User: The target is a tRNA/rRNA methyltransferase SpoU type domain-containing protein, possibly just one domain of it, and the design is an 82-residue minibinder.

Target: MQKEHSDHTPGKHHFPLCYLATDIRTPSNVGGLFRIADALGVEMIYLAGKSLLPPNSKIRKVSRSTEQRVPYQYVSDAVQVAQQLREKGYKIICLEITSGSIELNQAPVVMDDKVCLVLGSEKDGVAGDLLEIADSIVHIAMQGVNSSMNVTSACAIASYELLRKIAPKQPD

Starting design: DKTFEEDLEELMQELKDIFVEFELSLEYILEDMAENAEGDDEDSEEELEEDEEDLVEAFKIFVSKLQQLIEKLKEVLEEFAQ

Structure prediction before any mutation:
């Protein structure tokens, strides 16, 4: 029997995974990130650079109001925040296709690691200065004719795989 | 333990981010309002109304964040004066 939306009981757990979203400029992409973060228990979203920000009715519609529940913060300097997170023990993982990137499933993270997943713009990807400070750069291998994937779809896949590696089984 | 200088540097960065955040929100909302004001249909009118609500809410968030920062500054100054 398919469960109705009203039967859903939200989990209370947030995993040590945060997003550093740089220059995400459409309501659909920002709203999608919030929706993914809510669904997967992502602890925080840092919106950087020219990213669109709440309050924004178009973001709210796409996210189904999850921007009101998922912690987020605007940061003007993405590199500084990434460095601060590293000082707190976060592994900085950029989601980008580069000559040095590795497949997502090979990401060098283990249970109880803290991860900051860095996301870049659709047009320009992740900035070079962020790539230079990353602990790892990962990509999702494409099997079809299209060589790229929408950033929110890529984020969902990366989040799911990273959470499988870092999160223990949830207790009751 | 943080020093007074470190506390002030953090507050200064927070202040900068509060203003940049508000400016970016305003830029987007005002551009969207200008586009929707040129429309003459029900969808444009609804979107303009939503933009107006977003503008008010952005201002409320800005003021609220400034108030919170002022309280943090008071705490830092009180600790320094001891």
């Amino acid at each position: 029997m398919q469960k109705e939306h009203s039967d859903h009981t939200p989990g209370k757990h947030h995993f040590p995974l945060c997003y550093l979203a740089t220059d995400i400029r459409t309501p659909s992409n920002v709203g999608g990130l919030f929706r993914i973060a809510d669904a997967l228990g992502v602890e925080m979203i840092y919106l950087a650079g020219k990213s669109l920000l709440p309050p924004n009715s178009k973001i709210r519609k796409v996210s189904r109001s999850t921007e009101q529940r998922v912690p987020y913060q605007y940061v003007s300097d993405a590199v500084q925040v990434a460095q601060q997170l590293r000082e707190k023990g976060y592994k900085i993982i950029c989601l980008e296709i580069t000559s040095g990137s590795i497949e997502l499933n090979q990401a060098p993270v283990v249970m109880d690691d803290k991860v900051c997943l860095v996301l870049g713009s659709e047009k320009d990807g992740v900035a070079g200065d962020l790539l230079e400070i990353a602990d790892s750069i990962v990509h999702i291998a494409m099997q079809g004719v299209n060589s790229s994937m929408n950033v929110t779809s890529a984020c969902a896949i990366a989040s799911y795989e990273l959470l499988r590696k870092i999160a223990p089984k949830q207790p009751d | 333990d943080k020093t007074f200088e470190e506390d002030l540097e953090e507050l200064m960065q927070e202040l900068k981010d509060i203003f940049v955040e508000f400016e970016l929100s305003l830029e987007y909302i005002l551009e969207d309002m200008a586009e929707n004001a040129e429309g003459d249909d029900e969808d444009s009118e609804e979107e303009l109304e939503e933009d107006e609500e977003d503008l008010v809410e952005a201002f409320k968030i800005f003021v609220s964040k400034l108030q919170q920062l002022i309280e943090k500054l008071k705490e830092v100054l009180e600790e320094f004066a001891q």

How does the binder sit?

Advisor: It uses two helices. On the first, Gln13 and Asp17 hydrogen-bond to the target's Ser76, while Val20, Glu21 and Leu24 cover a patch formed by the target's Leu53 and Tyr74. The second lies along the target's Pro55–Ser57 loop, with binder Glu50 forming a salt bridge to target Lys61.

None of these binders has been made or tested, so all structures and binding effects are predictions. Each trial alters the best design so far, called the parent.

User: Is the binder predicted to be worse after Val20→Ile?

Advisor: No, it is predicted to bind better, and this becomes the parent. Both residues rest against the target's Tyr74, from the first helix. Isoleucine keeps valine's branched shape and adds a carbon, which probably covers the aromatic ring more fully.

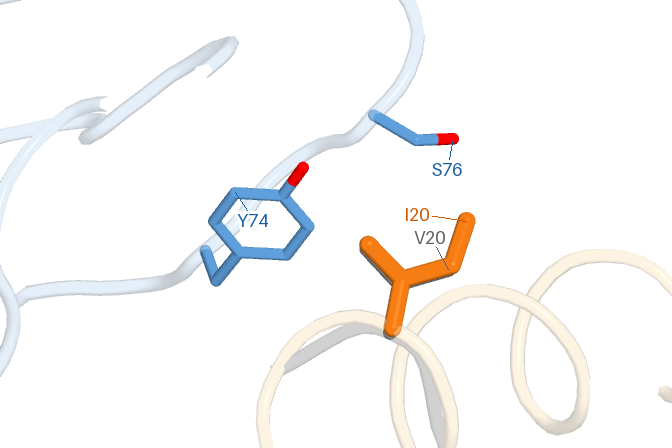
Val20→Ile near target Tyr74 and Ser76, with the old side chain gray, the new one orange and target residues blue. These views use one predicted model apiece and draw its polar contacts as dashes; some don't hold up in repeat predictions, and the text doesn't count them.

User: Characterise the predicted outcome of Ser25→Ala.

Advisor: Impaired binding, so serine stays. On the first helix, Ser25 only grazes the target's Leu53 and Pro54, and alanine makes no lasting contact. The hydroxyl may help the fit at this edge, though so faint a contact explains little.

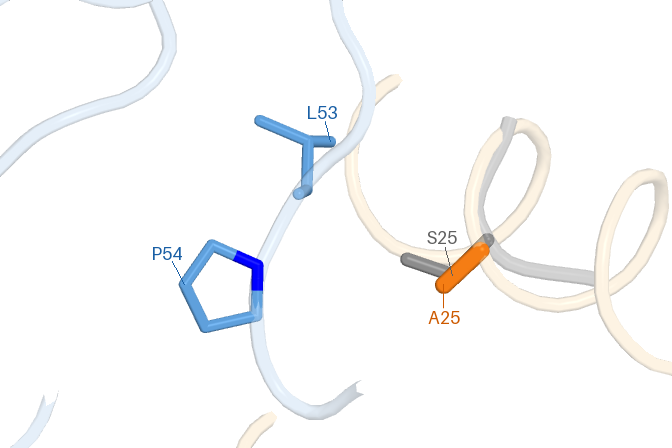
Ser25→Ala beside target Leu53 and Pro54.

User: Is the binder expected to attach better after Glu21→Asp?

Advisor: No, far less well, and the replacement is dropped. Glu21 lies against the target's Leu53 and Tyr74, whereas with aspartate no reliable binding arrangement emerges. Shortening the side chain plausibly removes nonpolar contact and brings the charge closer to a greasy patch.

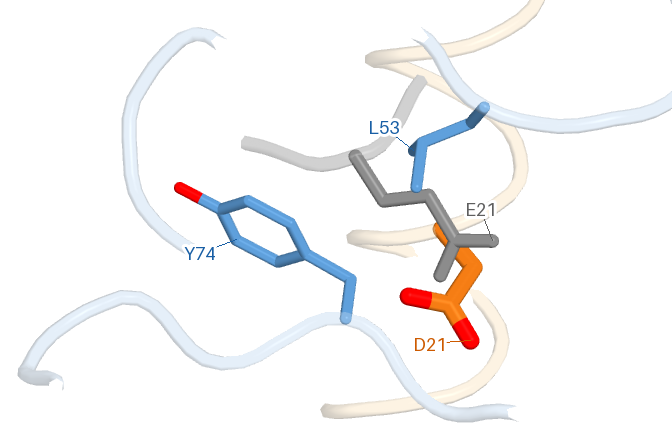
Glu21→Asp beside target Leu53 and Tyr74.

User: In the model, does Ile20→Tyr tighten or loosen the complex?

Advisor: It loosens it greatly, so isoleucine stays. Ile20 sits against the target's Tyr74, but the tyrosine variant cannot be placed on the target with confidence. The space probably accommodates valine or isoleucine but not a large ring.

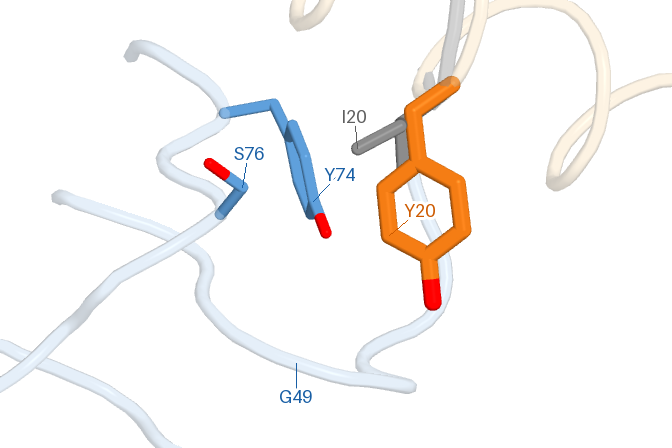
Ile20→Tyr near target Gly49, Tyr74 and Ser76.

User: Does Glu21→Lys make for a worse binder in the prediction?

Advisor: Yes, a far worse one, and the parent is unchanged. Glutamate's contacts with the target's Leu53 and Tyr74 give way to an uncertain placement. Since aspartate also fares badly, charge sign alone cannot be the explanation, and the site seems sensitive to length and shape.

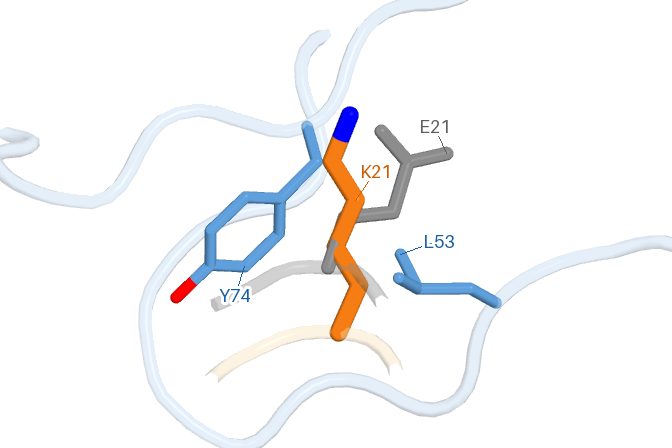
Glu21→Lys beside target Leu53 and Tyr74.

User: How would you describe the computed effect of Glu47→Lys?

Advisor: Improved binding, and the new parent carries both Ile20 and Lys47. On the second helix, Glu47 brushes the target's Lys58, and lysine just as lightly brushes its Lys61.

Elsewhere, binder Tyr28 gains a hydrogen bond to the backbone of target Lys50. Binder Asp54 gains contact with target Pro55 but gives up some with Ser57, including a hydrogen bond, and binder Glu21 loses touch with target Leu53. A small overall shift may be responsible, as a lysine near another lysine offers no obvious benefit.

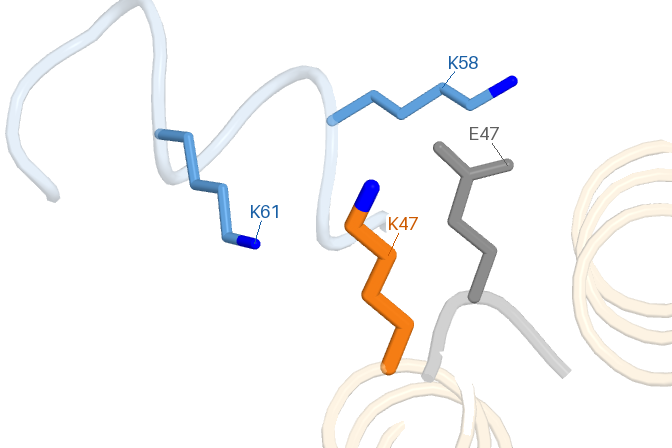
Glu47→Lys near target Lys58 and Lys61.

User: After Asp32→Ala, does the modelled binder attach better than before?

Advisor: No, about as before, and the parent keeps Asp32. This first-helix aspartate hydrogen-bonds to the target's Asn56 and forms a salt bridge with its Lys58, while alanine holds neither. Exposed polar pairs compete with water, which may be why losing them costs so little.

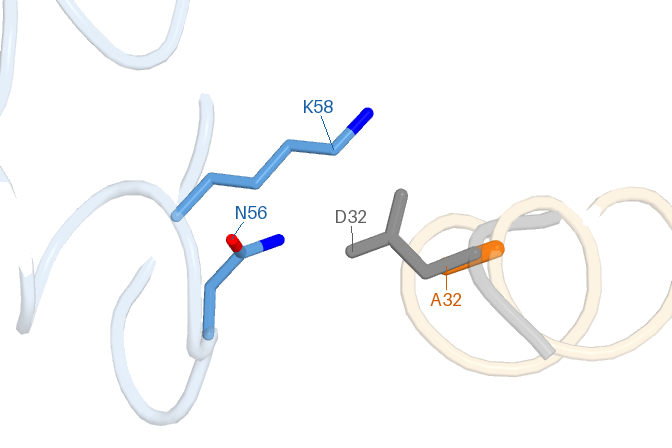
Asp32→Ala near target Asn56 and Lys58.

User: Is the predicted complex tighter or looser with Asp17→Glu?

Advisor: Much looser, so aspartate stays. Asp17 touches the target's Val75 and hydrogen-bonds to its Ser76, but glutamate yields no dependable placement. The charge is the same, which suggests that the extra carbon spoils a hydrogen bond needing a precise reach.

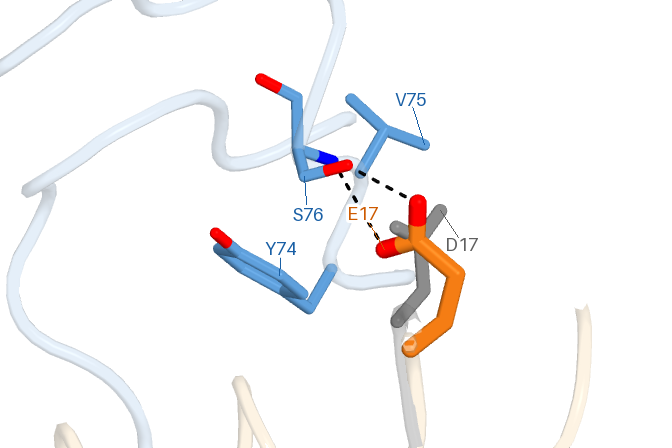
Asp17→Glu near target Tyr74, Val75 and Ser76.

User: Is Asp54→Glu predicted to bind worse than the parent?

Advisor: Yes, far worse, and it is discarded. From the second helix, Asp54 touches the target's Pro55 and Asn56, hydrogen-bonds to the Ser57 backbone and forms a salt bridge with Arg60. Glutamate keeps the Asn56 contact and the backbone bond, and adds contact and another hydrogen bond with Ser57, but loses Pro55 and Arg60. Binder Glu50 also stops resting against target Ser57. The shorter acid apparently suits this loop better, and the new bond does not make up the difference.

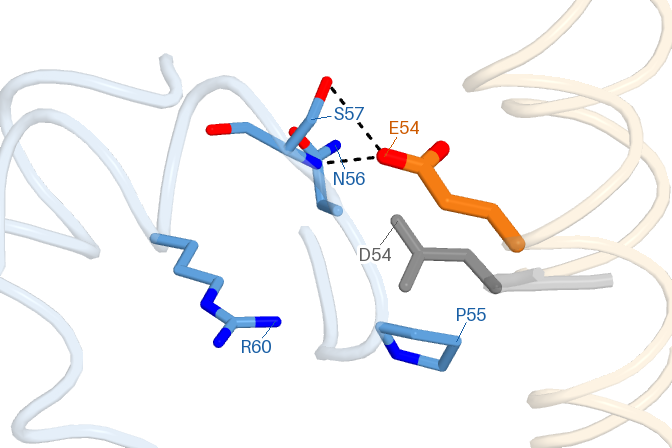
Asp54→Glu beside target Pro55, Asn56, Ser57 and Arg60.

User: Characterise the expected binding after Glu10→Asp.

Advisor: Essentially unchanged, and Glu10 remains. Neither acid holds a steady contact with the target from this early part of the first helix, so length probably matters little in this parent.

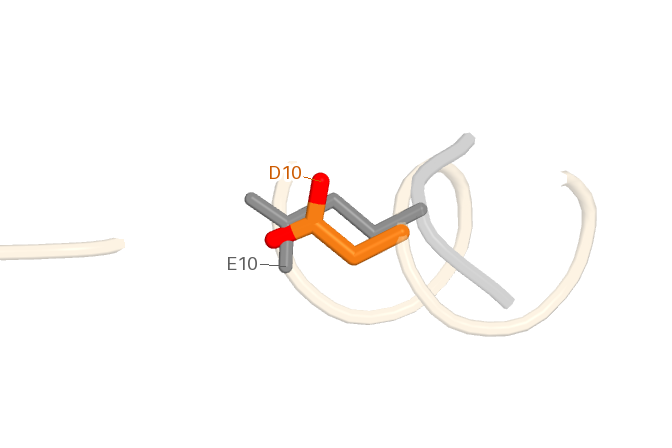
Glu10→Asp, with no target residue close enough to be drawn.

User: Does Glu21→His make the binder attach better in the model?

Advisor: Yes, it attaches better, and His21 joins Ile20 and Lys47 in the parent. Glu21 at this stage touches only the target's Tyr74. Histidine lies against Leu53, Tyr72 and Tyr74, and hydrogen-bonds to the backbone of Pro54. A compact, largely neutral ring can both cover nonpolar surface and offer a hydrogen bond, which may be what aspartate and lysine cannot manage here.

Binder Glu10 also reaches the target's Gln84 and forms a salt bridge with Lys88, and binder Asp17 gains contact with target Tyr74. The binder's Tyr28 hydrogen bond to target Lys50 and its Asp32 salt bridge to target Lys58 are lost.

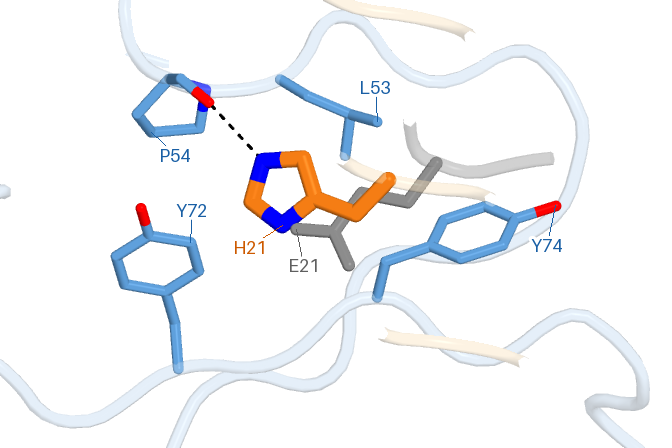
Glu21→His among target Leu53, Pro54, Tyr72 and Tyr74.

User: Does Ile18→Ser tighten or loosen the computed complex?

Advisor: It loosens it sharply, so Ile18 stays. Neither residue makes steady contact with the target, yet the binder sits differently with serine. Isoleucine may support the binder's own core, holding the first helix in place so that its neighbour Asp17 and nearby His21 line up with the target.

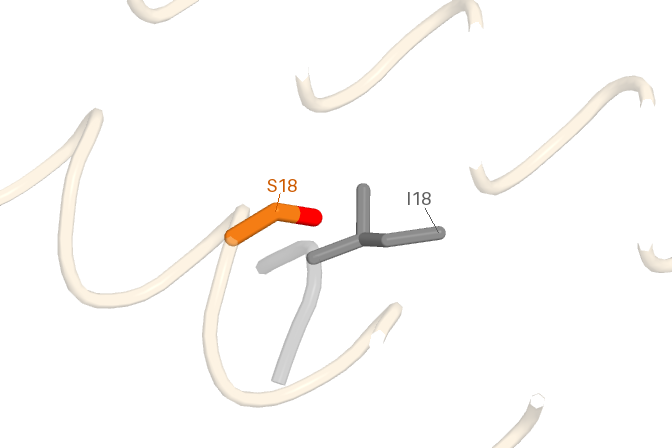
Ile18→Ser with the two binders superimposed and no target residue close enough to be drawn.

User: Is the binder expected to be worse after Glu52→Gly?

Advisor: No, it is expected to bind about the same, and the parent keeps Glu52. Neither residue engages the target. Glycine tends to destabilise helices, but the second helix seems to tolerate it here.

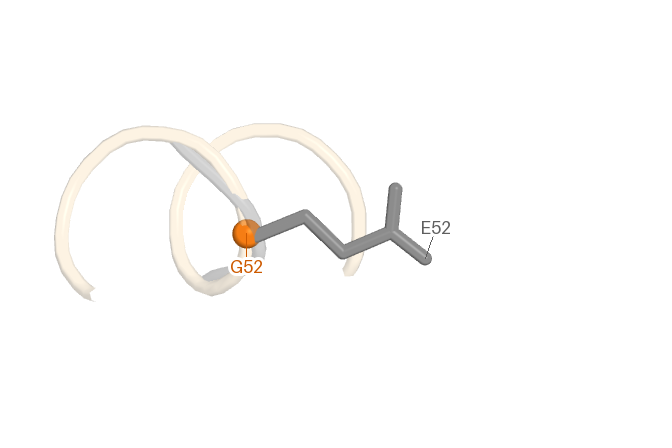
Glu52→Gly, with no target residue close enough to be drawn.

User: What is the predicted binding outcome of Asp7→Gln?

Advisor: Little change, and Asp7 is retained. Neither side chain holds onto the target from this spot near the start of the first helix. Binder Lys2 comes close to the like-charged target Lys88, and binder Glu10 loses its salt bridge to that residue, which suggests that this outlying bridge contributes little.

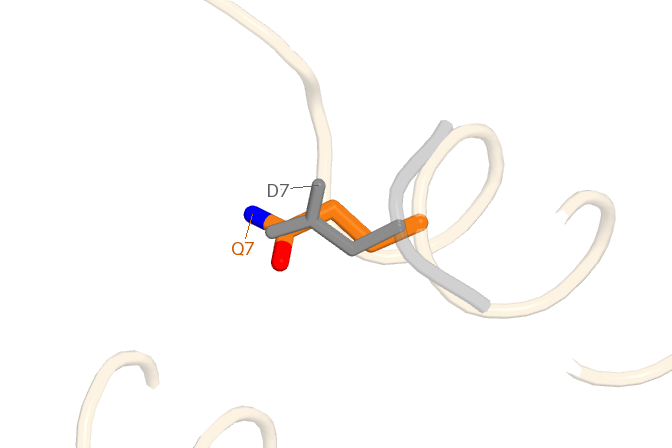
Asp7→Gln, with no target residue close enough to be drawn.

User: With Ser25→Trp, is the binder predicted to attach better?

Advisor: No, it attaches less well, so serine stays. Ser25 skims the target's Pro54 and Pro55, while tryptophan presses against Pro55 and hydrogen-bonds to its backbone. However, binder His21 loses target Tyr72, binder Ile61 loses target Pro54, and binder Asp54 trades contact with target Pro55 for Ser57. The bulky ring probably displaces its neighbours. With alanine also worse, this position seems to favor something both small and polar.

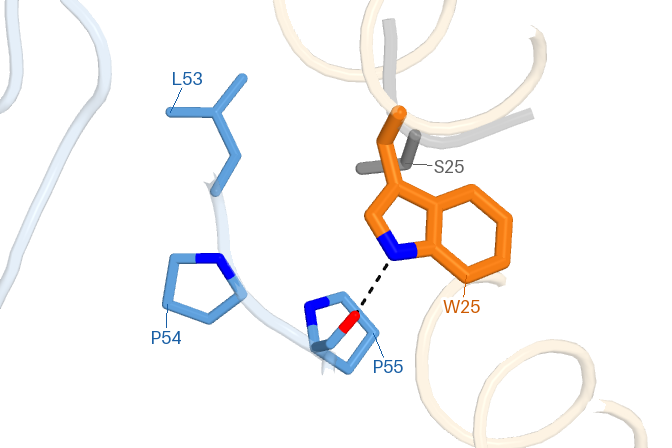
Ser25→Trp beside target Leu53, Pro54 and Pro55.

User: Which design comes out best overall?

Advisor: The one carrying Val20→Ile, Glu47→Lys and Glu21→His. It is predicted to bind far better than the starting design, and its interface is modelled with confidence.

Final design: DKTFEEDLEELMQELKDIFIHFELSLEYILEDMAENAEGDDEDSEEKLEEDEEDLVEAFKIFVSKLQQLIEKLKEVLEEFAQ

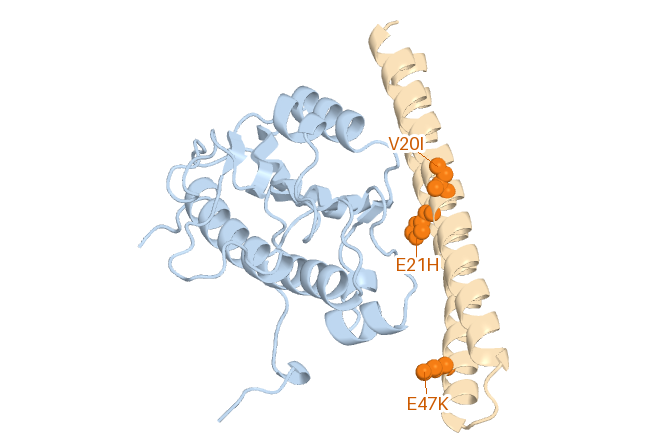
The whole final complex, with the target pale blue, the binder pale orange and the side chains that differ from the start as orange spheres.

User: What does this target want from a binder?

Advisor: The predictions favor a close fit on two neighbouring surfaces. Over the target's Leu53, Tyr72 and Tyr74, the binder does best with a medium branched hydrophobe at position 20 and histidine at 21, flanked by Leu24. Binder Gln13 and the short acid Asp17 supply hydrogen bonds to target Ser76.

Along the target's Pro54–Ser57 loop, the predictions favor another short acid, binder Asp54, which also reaches target Arg60. Binder Glu57, Ala58 and Ile61 surround target Pro55, binder Glu50 pairs with target Lys61, and binder Lys65 bonds to the backbone of target Tyr72, though no trial varies those five. Binder Ser25, Ile18 and Lys47 are favored despite little or no direct contact, while positions 7, 10, 32 and 52 tolerate the replacements tried.

The predictions argue against lengthening the binder's acids at 17 and 54, placing large rings at 20 or 25, using aspartate or lysine at 21, and trimming Ser25 to alanine or Ile18 to serine.